# Designing a minibinder against a Rieske domain

The surface this binder covers is made of loops, neighbouring strands and a short helical stretch, with nonpolar side chains, exposed backbone and several charges. It belongs to a Rieske domain-containing protein from Gemmatimonadota. All structures and binding outcomes here are computational predictions, not experimental measurements.

Target sequence: MDRRRFVELTAGSLATAALPACASLVATPVRPVGGVVRLVVRNHPQLEQAGGFLRIRPAGEATPLYVLALEGGAYAVVSPICTHLQCTVNVEGTRMVCPCHGSTYDREGRVLRGPAMQPLRRYPARVTAEGELVIELGGGS

Starting binder, 69 residues: GKVLYRVEFAMLTPDNPDELVTRYALVERVGDDRYNVYLFDENGKPEPPMEDRTWESVQNLYRLERLDV

Modelled complex:
């Protein structure tokens, strides 16, 4: 692909840059210590917005995780791997939707619409008084 | 009728957990801002359709390139 064609595709991508679903697959690398990931919430503005979320990739893990802001300053941490046939779900407003067959989940990973019949895997997470989100990766898995 | 697209989306595979996959899809308008998406697998076999999507939902799920046929 030559430089002109690349620029044309980039310009087209720039026209849709505000909402590019597939271009948002890049995850923030994080380093677990003893099977635990710690995020300083203030350092991640996506987590301070209503309806916000952050993709993370813990070192040593095969899959990214989604960290989703909930009402009241709480967070859910889920695997984005669709429980039907393992496509990666996309965040779509208050829901997550699988691109393969349209399985739909709420922001806590509960099934709203099949064909998936099981919730997304959820990881224990809590926010400390100091504003850290502490995520347990379920050691030994 | 149906419009042919090349689509990209993320799919975790055992061999490539960060792979963006490329597939073909037919998109059919079935109402006012209502679309059915007929995705084809890597072998060209049709999958069950995703029905009754808005265009915004389609654009959120996929990076799309319309193909001339």
């Amino acid at each position: 692909m030559d430089r002109r064609r690349f620029v044309e595709l980039t310009a087209g991508s720039l026209a849709t840059a505000a909402l590019p679903a597939c271009a948002s697959l890049v995850a923030t690398p994080v380093r677990p210590v003893g099977g635990v990931v710690r995020l300083v919430v203030r350092n991640h503005p996506q987590l301070e917005q209503a309806g916000g979320f952050l993709r993370i990739r813990p070192a040593g893990e095969a899959t990214p995780l989604y960290v989703l802001a909930l009402e009241g300053g709480a967070y859910a941490v889920v695997s984005p791997i669709c429980t039907h046939l393992q496509c990666t779900v996309n965040v779509e407003g208050t829901r997550m939707v699988c691109p393969c067959h349209g399985s739909t989940y709420d922001r806590e990973g509960r099934v709203l619409r099949g064909p998936a019949m099981q919730p997304l895997r959820r990881y224990p997470a809590r926010v400390t008084a100091e504003g850290e989100l502490v995520i347990e990766l379920g050691g030994g898995s | 009728g149906k419009v042919l697209y090349r689509v990209e989306f993320a799919m975790l595979t055992p061999d490539n957990p960060d792979e963006l996959v490329t597939r073909y899809a037919l998109v059919e308008r079935v109402g006012d801002d209502r679309y059915n998406v007929y995705l084809f697998d890597e072998n060209g076999k049709p999958e069950p359709p995703m029905e009754d999507r808005t265009w915004e939902s389609v654009q959120n799920l996929y990076r799309l390139e319309r193909l001339d046929v």

Each variant makes one substitution in the parent sequence, the best design up to that point, and is compared with it.

## Glu92 and the target loop from Pro99 to Gly102

The first variant changes binder arginine 53 to lysine and ranks worse. Arg53, on the fourth strand, forms a salt bridge with target Glu92, close to the like charge of target Arg113. Lysine keeps the charge, but the model finds no reliable placement for the binder. Arginine's reach and broad hydrogen-bonding tip may matter here.

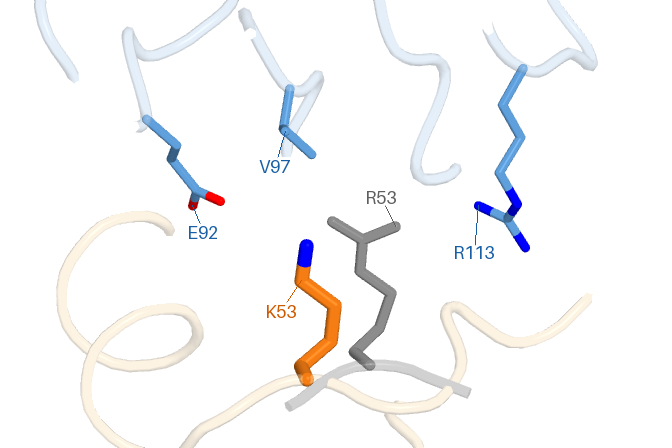
Arginine 53 to lysine near target Glu92, Val97 and Arg113, with the old side chain gray, the new one orange and target residues blue. In every panel, a dashed line is a polar contact in that particular model; the text counts only contacts that most of the models share.

With leucine 61 to proline, predicted affinity falls. Leu61 sits in the binder's helix against target Val97 and Pro99, and the variant's binding mode is uncertain. Proline probably covers less of this nonpolar patch and may disturb the helix.

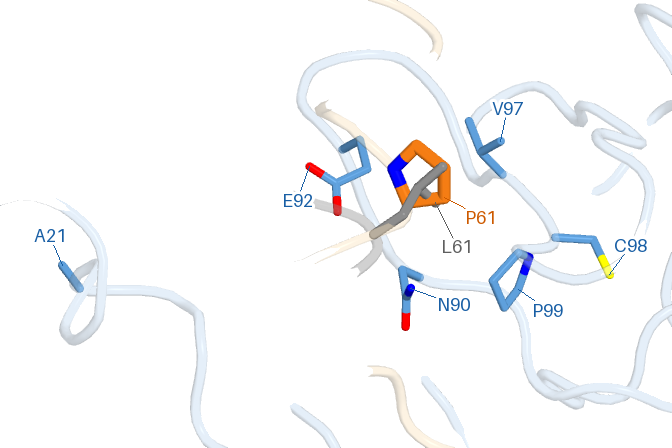
Leucine 61 to proline, with target Asn90, Val97 and Pro99 among the residues shown.

Changing glutamate 47 to glutamine ranks better. Both versions of this binder loop residue hydrogen-bond to target His101 and lie against it, while binder Leu12 loses contact with target Thr63. The contacts do not explain the gain, though a neutral partner may suit His101. Gln47 enters the parent sequence.

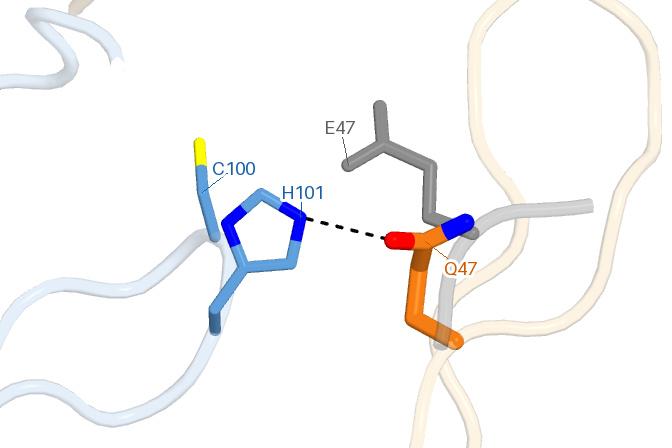
Glutamate 47 to glutamine beside target Cys100 and His101.

Phenylalanine 9 to leucine makes the binder much less likely to bind, by the model. Phe9, on the first strand, rests on target Pro99 and Cys100, whereas the leucine variant has no dependable pose. Leucine is also nonpolar, so the flat ring may be what counts.

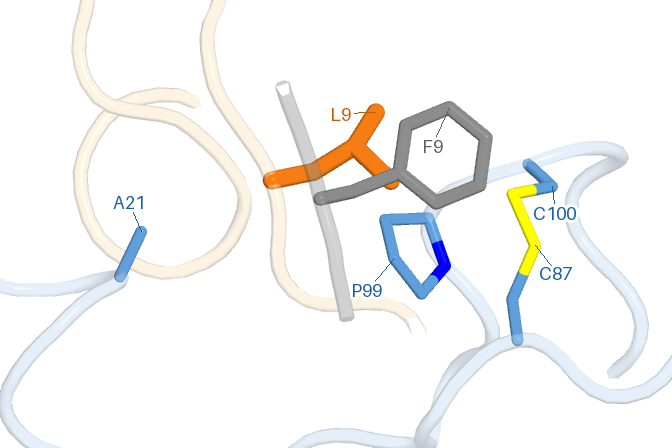
Phenylalanine 9 to leucine near target Cys87, Pro99 and Cys100.

## Target Leu25, Arg57 and Thr88

Substituting leucine 20 to tyrosine ranks worse. On the binder's second strand, Leu20 touches target Leu25. Tyrosine keeps that contact and adds a hydrogen bond to the backbone of target Ala23, but the binder shifts. The new bond may not repay the cost of accommodating a larger side chain.

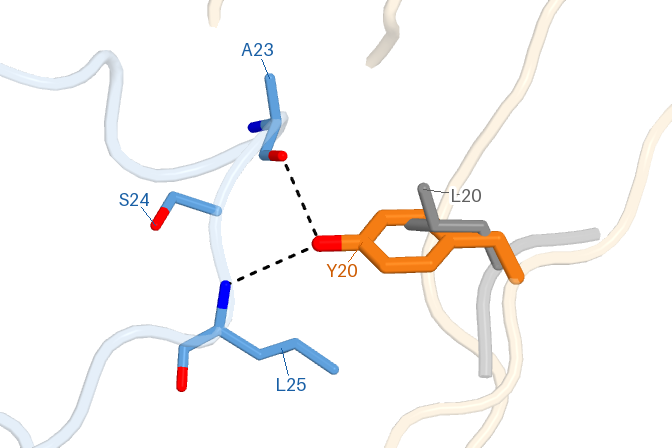
Leucine 20 to tyrosine beside target Ala23, Ser24 and Leu25.

Predicted affinity falls sharply with aspartate 18 to arginine. Asp18, in a binder loop, forms a salt bridge with target Arg57. Reversing the charge leaves the complex poorly defined, plausibly because attraction becomes repulsion.

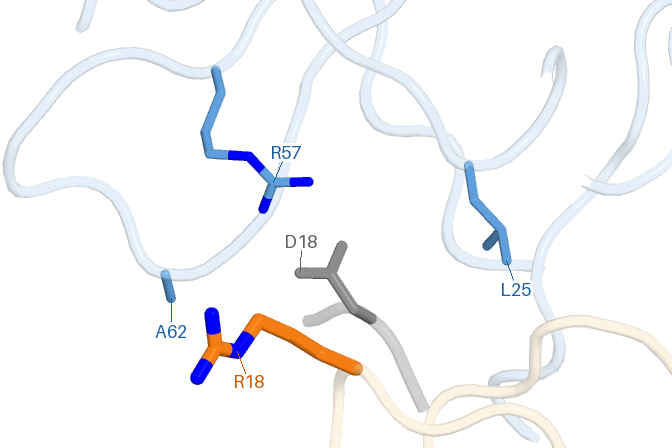
Aspartate 18 to arginine, overlaid on the earlier pose, with target Leu25, Arg57 and Ala62.

The variant with alanine 10 to leucine ranks worse. Ala10, on the binder's first strand, touches target Leu25 and Thr88 and pairs with Thr88 through backbone hydrogen bonding. Leucine keeps only the Leu25 contact, and binder Leu20 loses its own contact with Leu25. The added bulk probably holds the backbones apart.

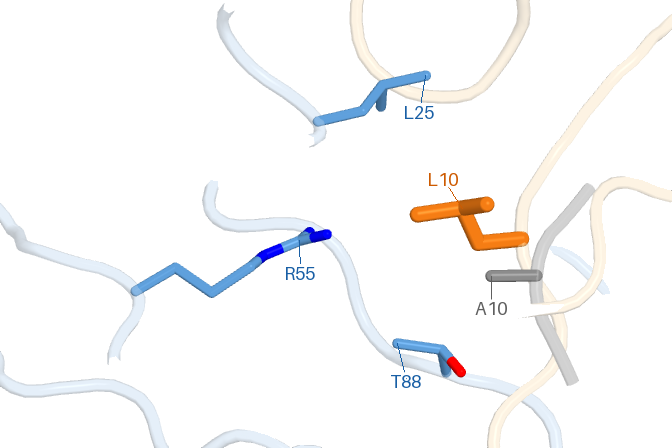
Alanine 10 to leucine among target Leu25, Arg55 and Thr88.

## The binder's first and fourth strands

For methionine 50 to valine, predicted affinity rises. In the parent sequence, Met50 on the fourth strand contacts target Gly102, while valine reaches target His101 as well. Elsewhere, binder Leu12 regains target Thr63, Leu20 leaves target Leu25, and Gln47 stops packing against His101. A compact, branched residue suits a strand and may fit this loop more neatly. Val50 is carried forward.

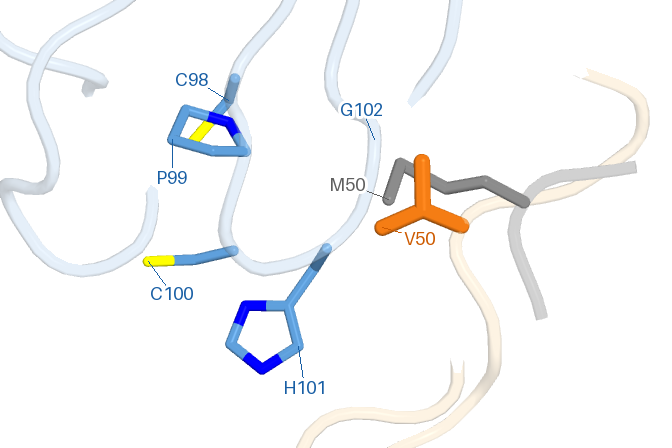
Methionine 50 to valine along the target loop from Cys98 to Gly102.

Next, alanine 10 to glycine ranks better. The binder gives up its packing against target Thr88 and some hydrogen bonding there, but keeps the backbone-to-backbone bond as its pose adjusts. Together with the leucine result, this suggests that the pairing works best with no side chain in the way. Gly10 joins the parent sequence.

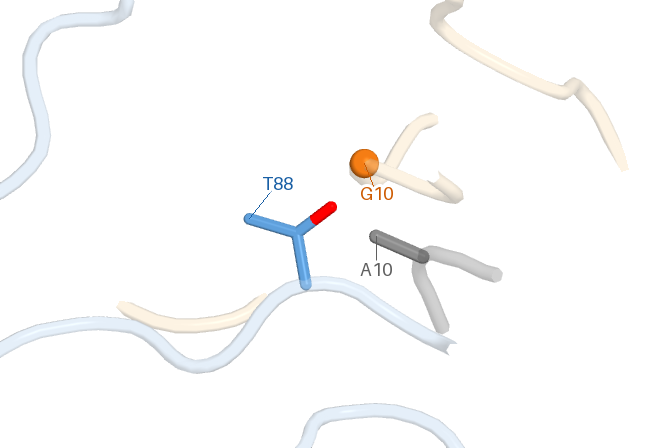
Alanine 10 to glycine beside target Thr88.

Reverting valine 50 to methionine makes the design less likely to bind, by the model. Methionine keeps valine's contacts with target His101 and Gly102 and adds Pro99. Touching more of the target is therefore not enough, and the flexible chain may cost more to hold in place.

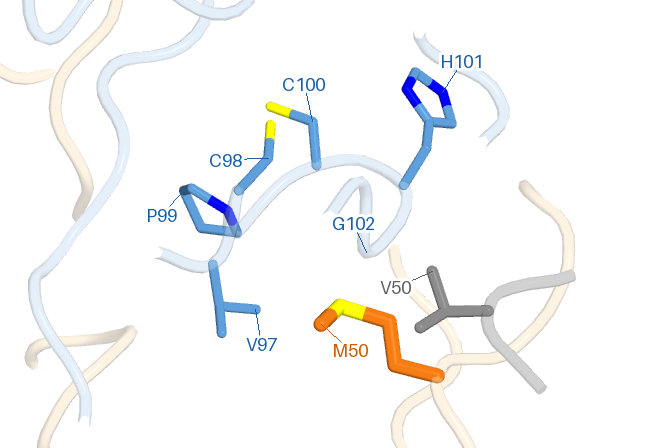
Valine 50 to methionine near target Pro99, His101 and Gly102.

## Packing around target Pro99 and Cys100

Leucine 39 to glycine ranks far worse. Leu39 extends from the binder's third strand onto target Cys100. Glycine makes no persistent contact, and the binder moves. Removing the side chain probably leaves a gap and may also weaken the strand.

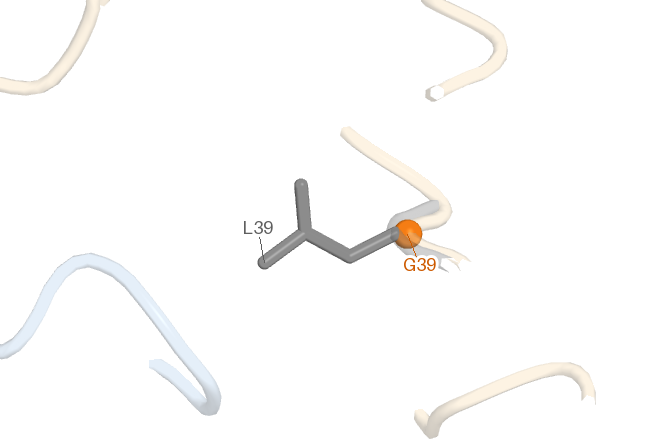
Leucine 39 to glycine, with the old binder overlaid on the new pose and no target residue near enough to draw.

At the same position, leucine 39 to glutamate brings a steep fall in predicted affinity. The model can no longer place the binder with confidence. A charge is presumably costly where leucine covers target Cys100, and both substitutions point to a need for nonpolar bulk.

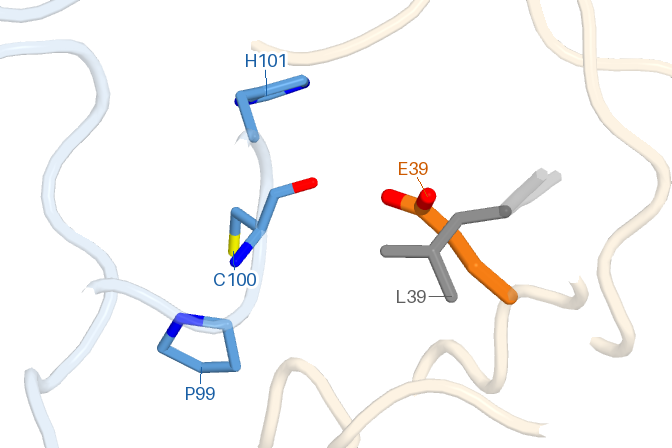
Leucine 39 to glutamate near target Pro99, Cys100 and His101.

With tyrosine 62 to leucine, the design is far less likely to bind, by the model. Tyr62, in the loop after the binder's helix, lies against target Pro99 and hydrogen-bonds to its backbone. The variant has no settled pose. Leucine lacks both ring and hydroxyl, so their contributions cannot be separated.

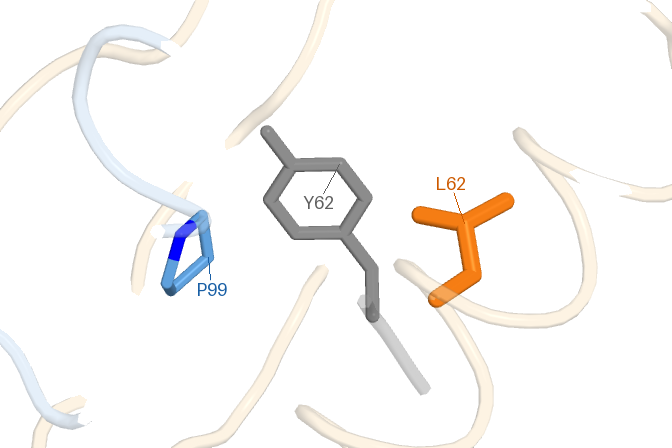
Tyrosine 62 to leucine, overlaid on the earlier pose, beside target Pro99.

Phenylalanine 9 to aspartate ranks much worse. A small charged group replaces the ring that covers target Pro99 and Cys100, and no clear binding mode emerges. As with leucine here, losing the ring is a likely cause, perhaps compounded by burying a charge.

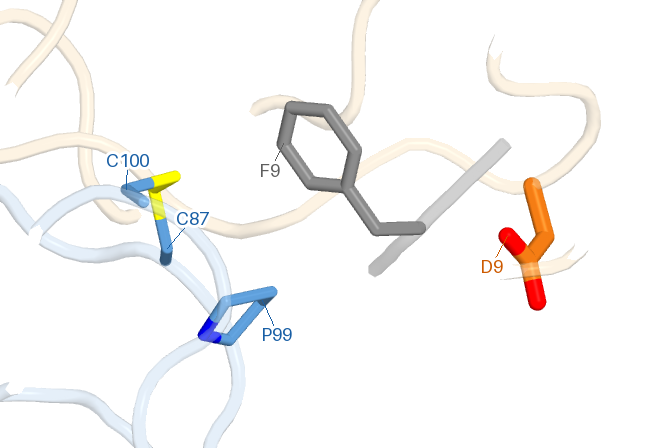
Phenylalanine 9 to aspartate, overlaid on the earlier pose, with target Cys87, Pro99 and Cys100.

When the substitution is leucine 61 to tyrosine, predicted affinity falls a long way. Binder Leu61 now nestles among target Asn90, Val97 and Pro99, while the tyrosine variant cannot be reliably placed. Its longer, rigid side chain may not fit that space.

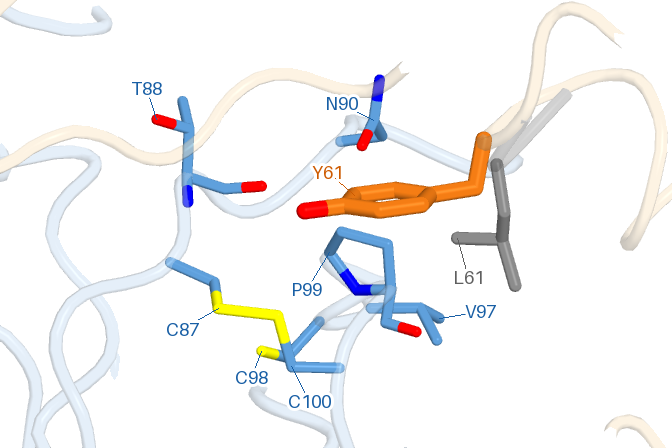
Leucine 61 to tyrosine, overlaid on the earlier pose, near target Asn90, Val97 and Pro99.

## Polar groups at the helix and the Pro99 loop

Changing serine 57 to asparagine ranks worse. Ser57, in the binder's helix, hydrogen-bonds to target Glu92, whereas asparagine only touches it. The pose shifts and binder Arg53 moves away from target Arg113, but any relief of repulsion appears not to make up for the lost bond.

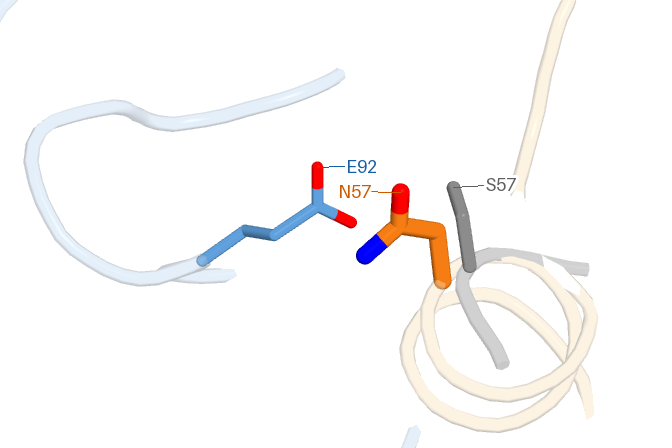
Serine 57 to asparagine beside target Glu92.

Leucine 61 to asparagine leaves the binder much less likely to bind, by the model. In a shifted pose, asparagine hydrogen-bonds to target Asn90 and Glu92 and still touches Pro99, but no longer packs against Asn90 or Val97. Taken with proline and tyrosine, this suggests the site prefers a nonpolar side chain of leucine's size and shape.

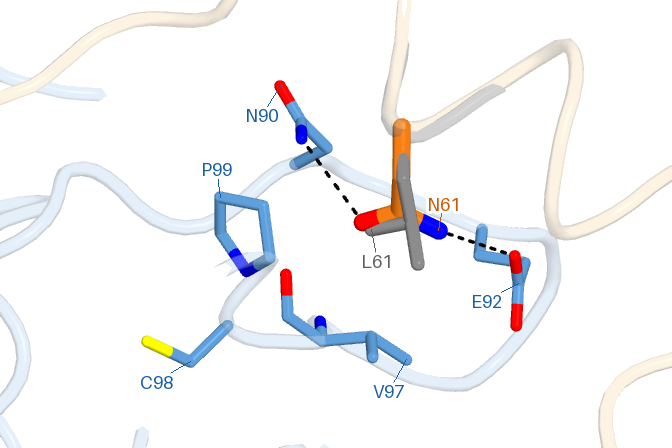
Leucine 61 to asparagine, with the old binder overlaid on the new pose, near target Asn90, Glu92, Val97 and Pro99.

With phenylalanine 9 to histidine, predicted affinity rises. Histidine stays on target Pro99 but loses Cys100. The binder repositions, so that its Glu19 forms a salt bridge with target Arg55 and touches Pro64, while its Leu12 leaves target Ile81. Unlike leucine and aspartate, histidine keeps a flat ring, and its smaller size may permit the new pose. His9 becomes part of the parent sequence.

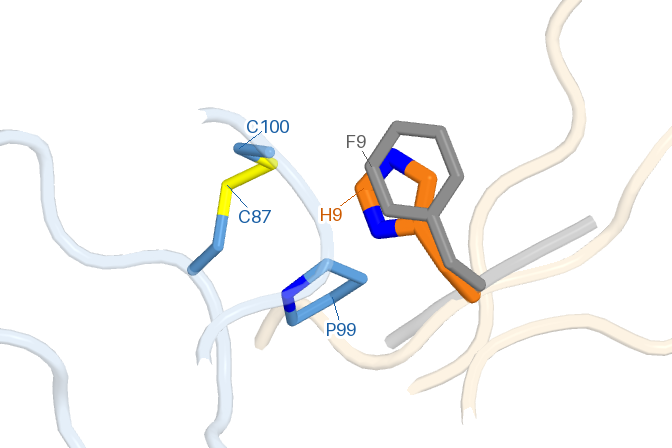
Phenylalanine 9 to histidine near target Cys87, Pro99 and Cys100.

The variant with glutamine 47 to leucine ranks far worse. Binder Gln47 hydrogen-bonds to target His101, and with leucine the pose is uncertain. Glutamate and glutamine can both make this bond and leucine cannot, which probably explains the drop.

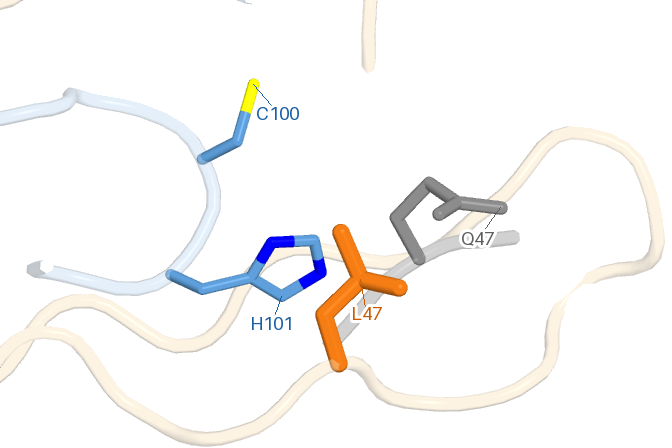
Glutamine 47 to leucine beside target Cys100 and His101.

## The complete interface

The best design carries His9, Gly10, Gln47 and Val50. It ranks far better than the starting binder, and the model is confident in its interface.

Final binder: GKVLYRVEHGMLTPDNPDELVTRYALVERVGDDRYNVYLFDENGKPQPPVEDRTWESVQNLYRLERLDV

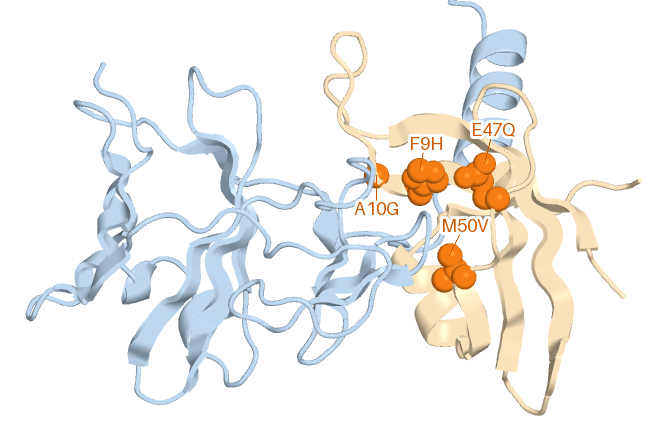
The whole final complex, with the target pale blue, the binder pale orange and side chains that differ from the start as orange spheres.

The predictions favor close packing around the target's Pro99 loop. That means a flat ring at binder position 9, preferably histidine, with leucine at 39 on target Cys100 and leucine at 61 against target Val97 and Pro99. Tyrosine at 62 supplies both packing and a hydrogen bond to Pro99, and compact valine at 50 meets target His101 and Gly102.

Around this patch, the model prefers glycine at binder position 10 for backbone pairing with target Thr88, and neutral glutamine at 47 to hydrogen-bond with target His101. Binder Arg53 and Ser57 suit target Glu92. An acidic binder loop suits target Arg55 and Arg57, with Glu19 making the final salt bridges, although that position is never varied.

The predictions argue against added bulk at binder positions 10, 20, 50 and 61, positive charge at 18, and loss of the ring at 9 or 62. They also disfavor giving up the nonpolar packing of Leu39 or Leu61, even for new hydrogen bonds, and losing the polar contacts at 47 or 57.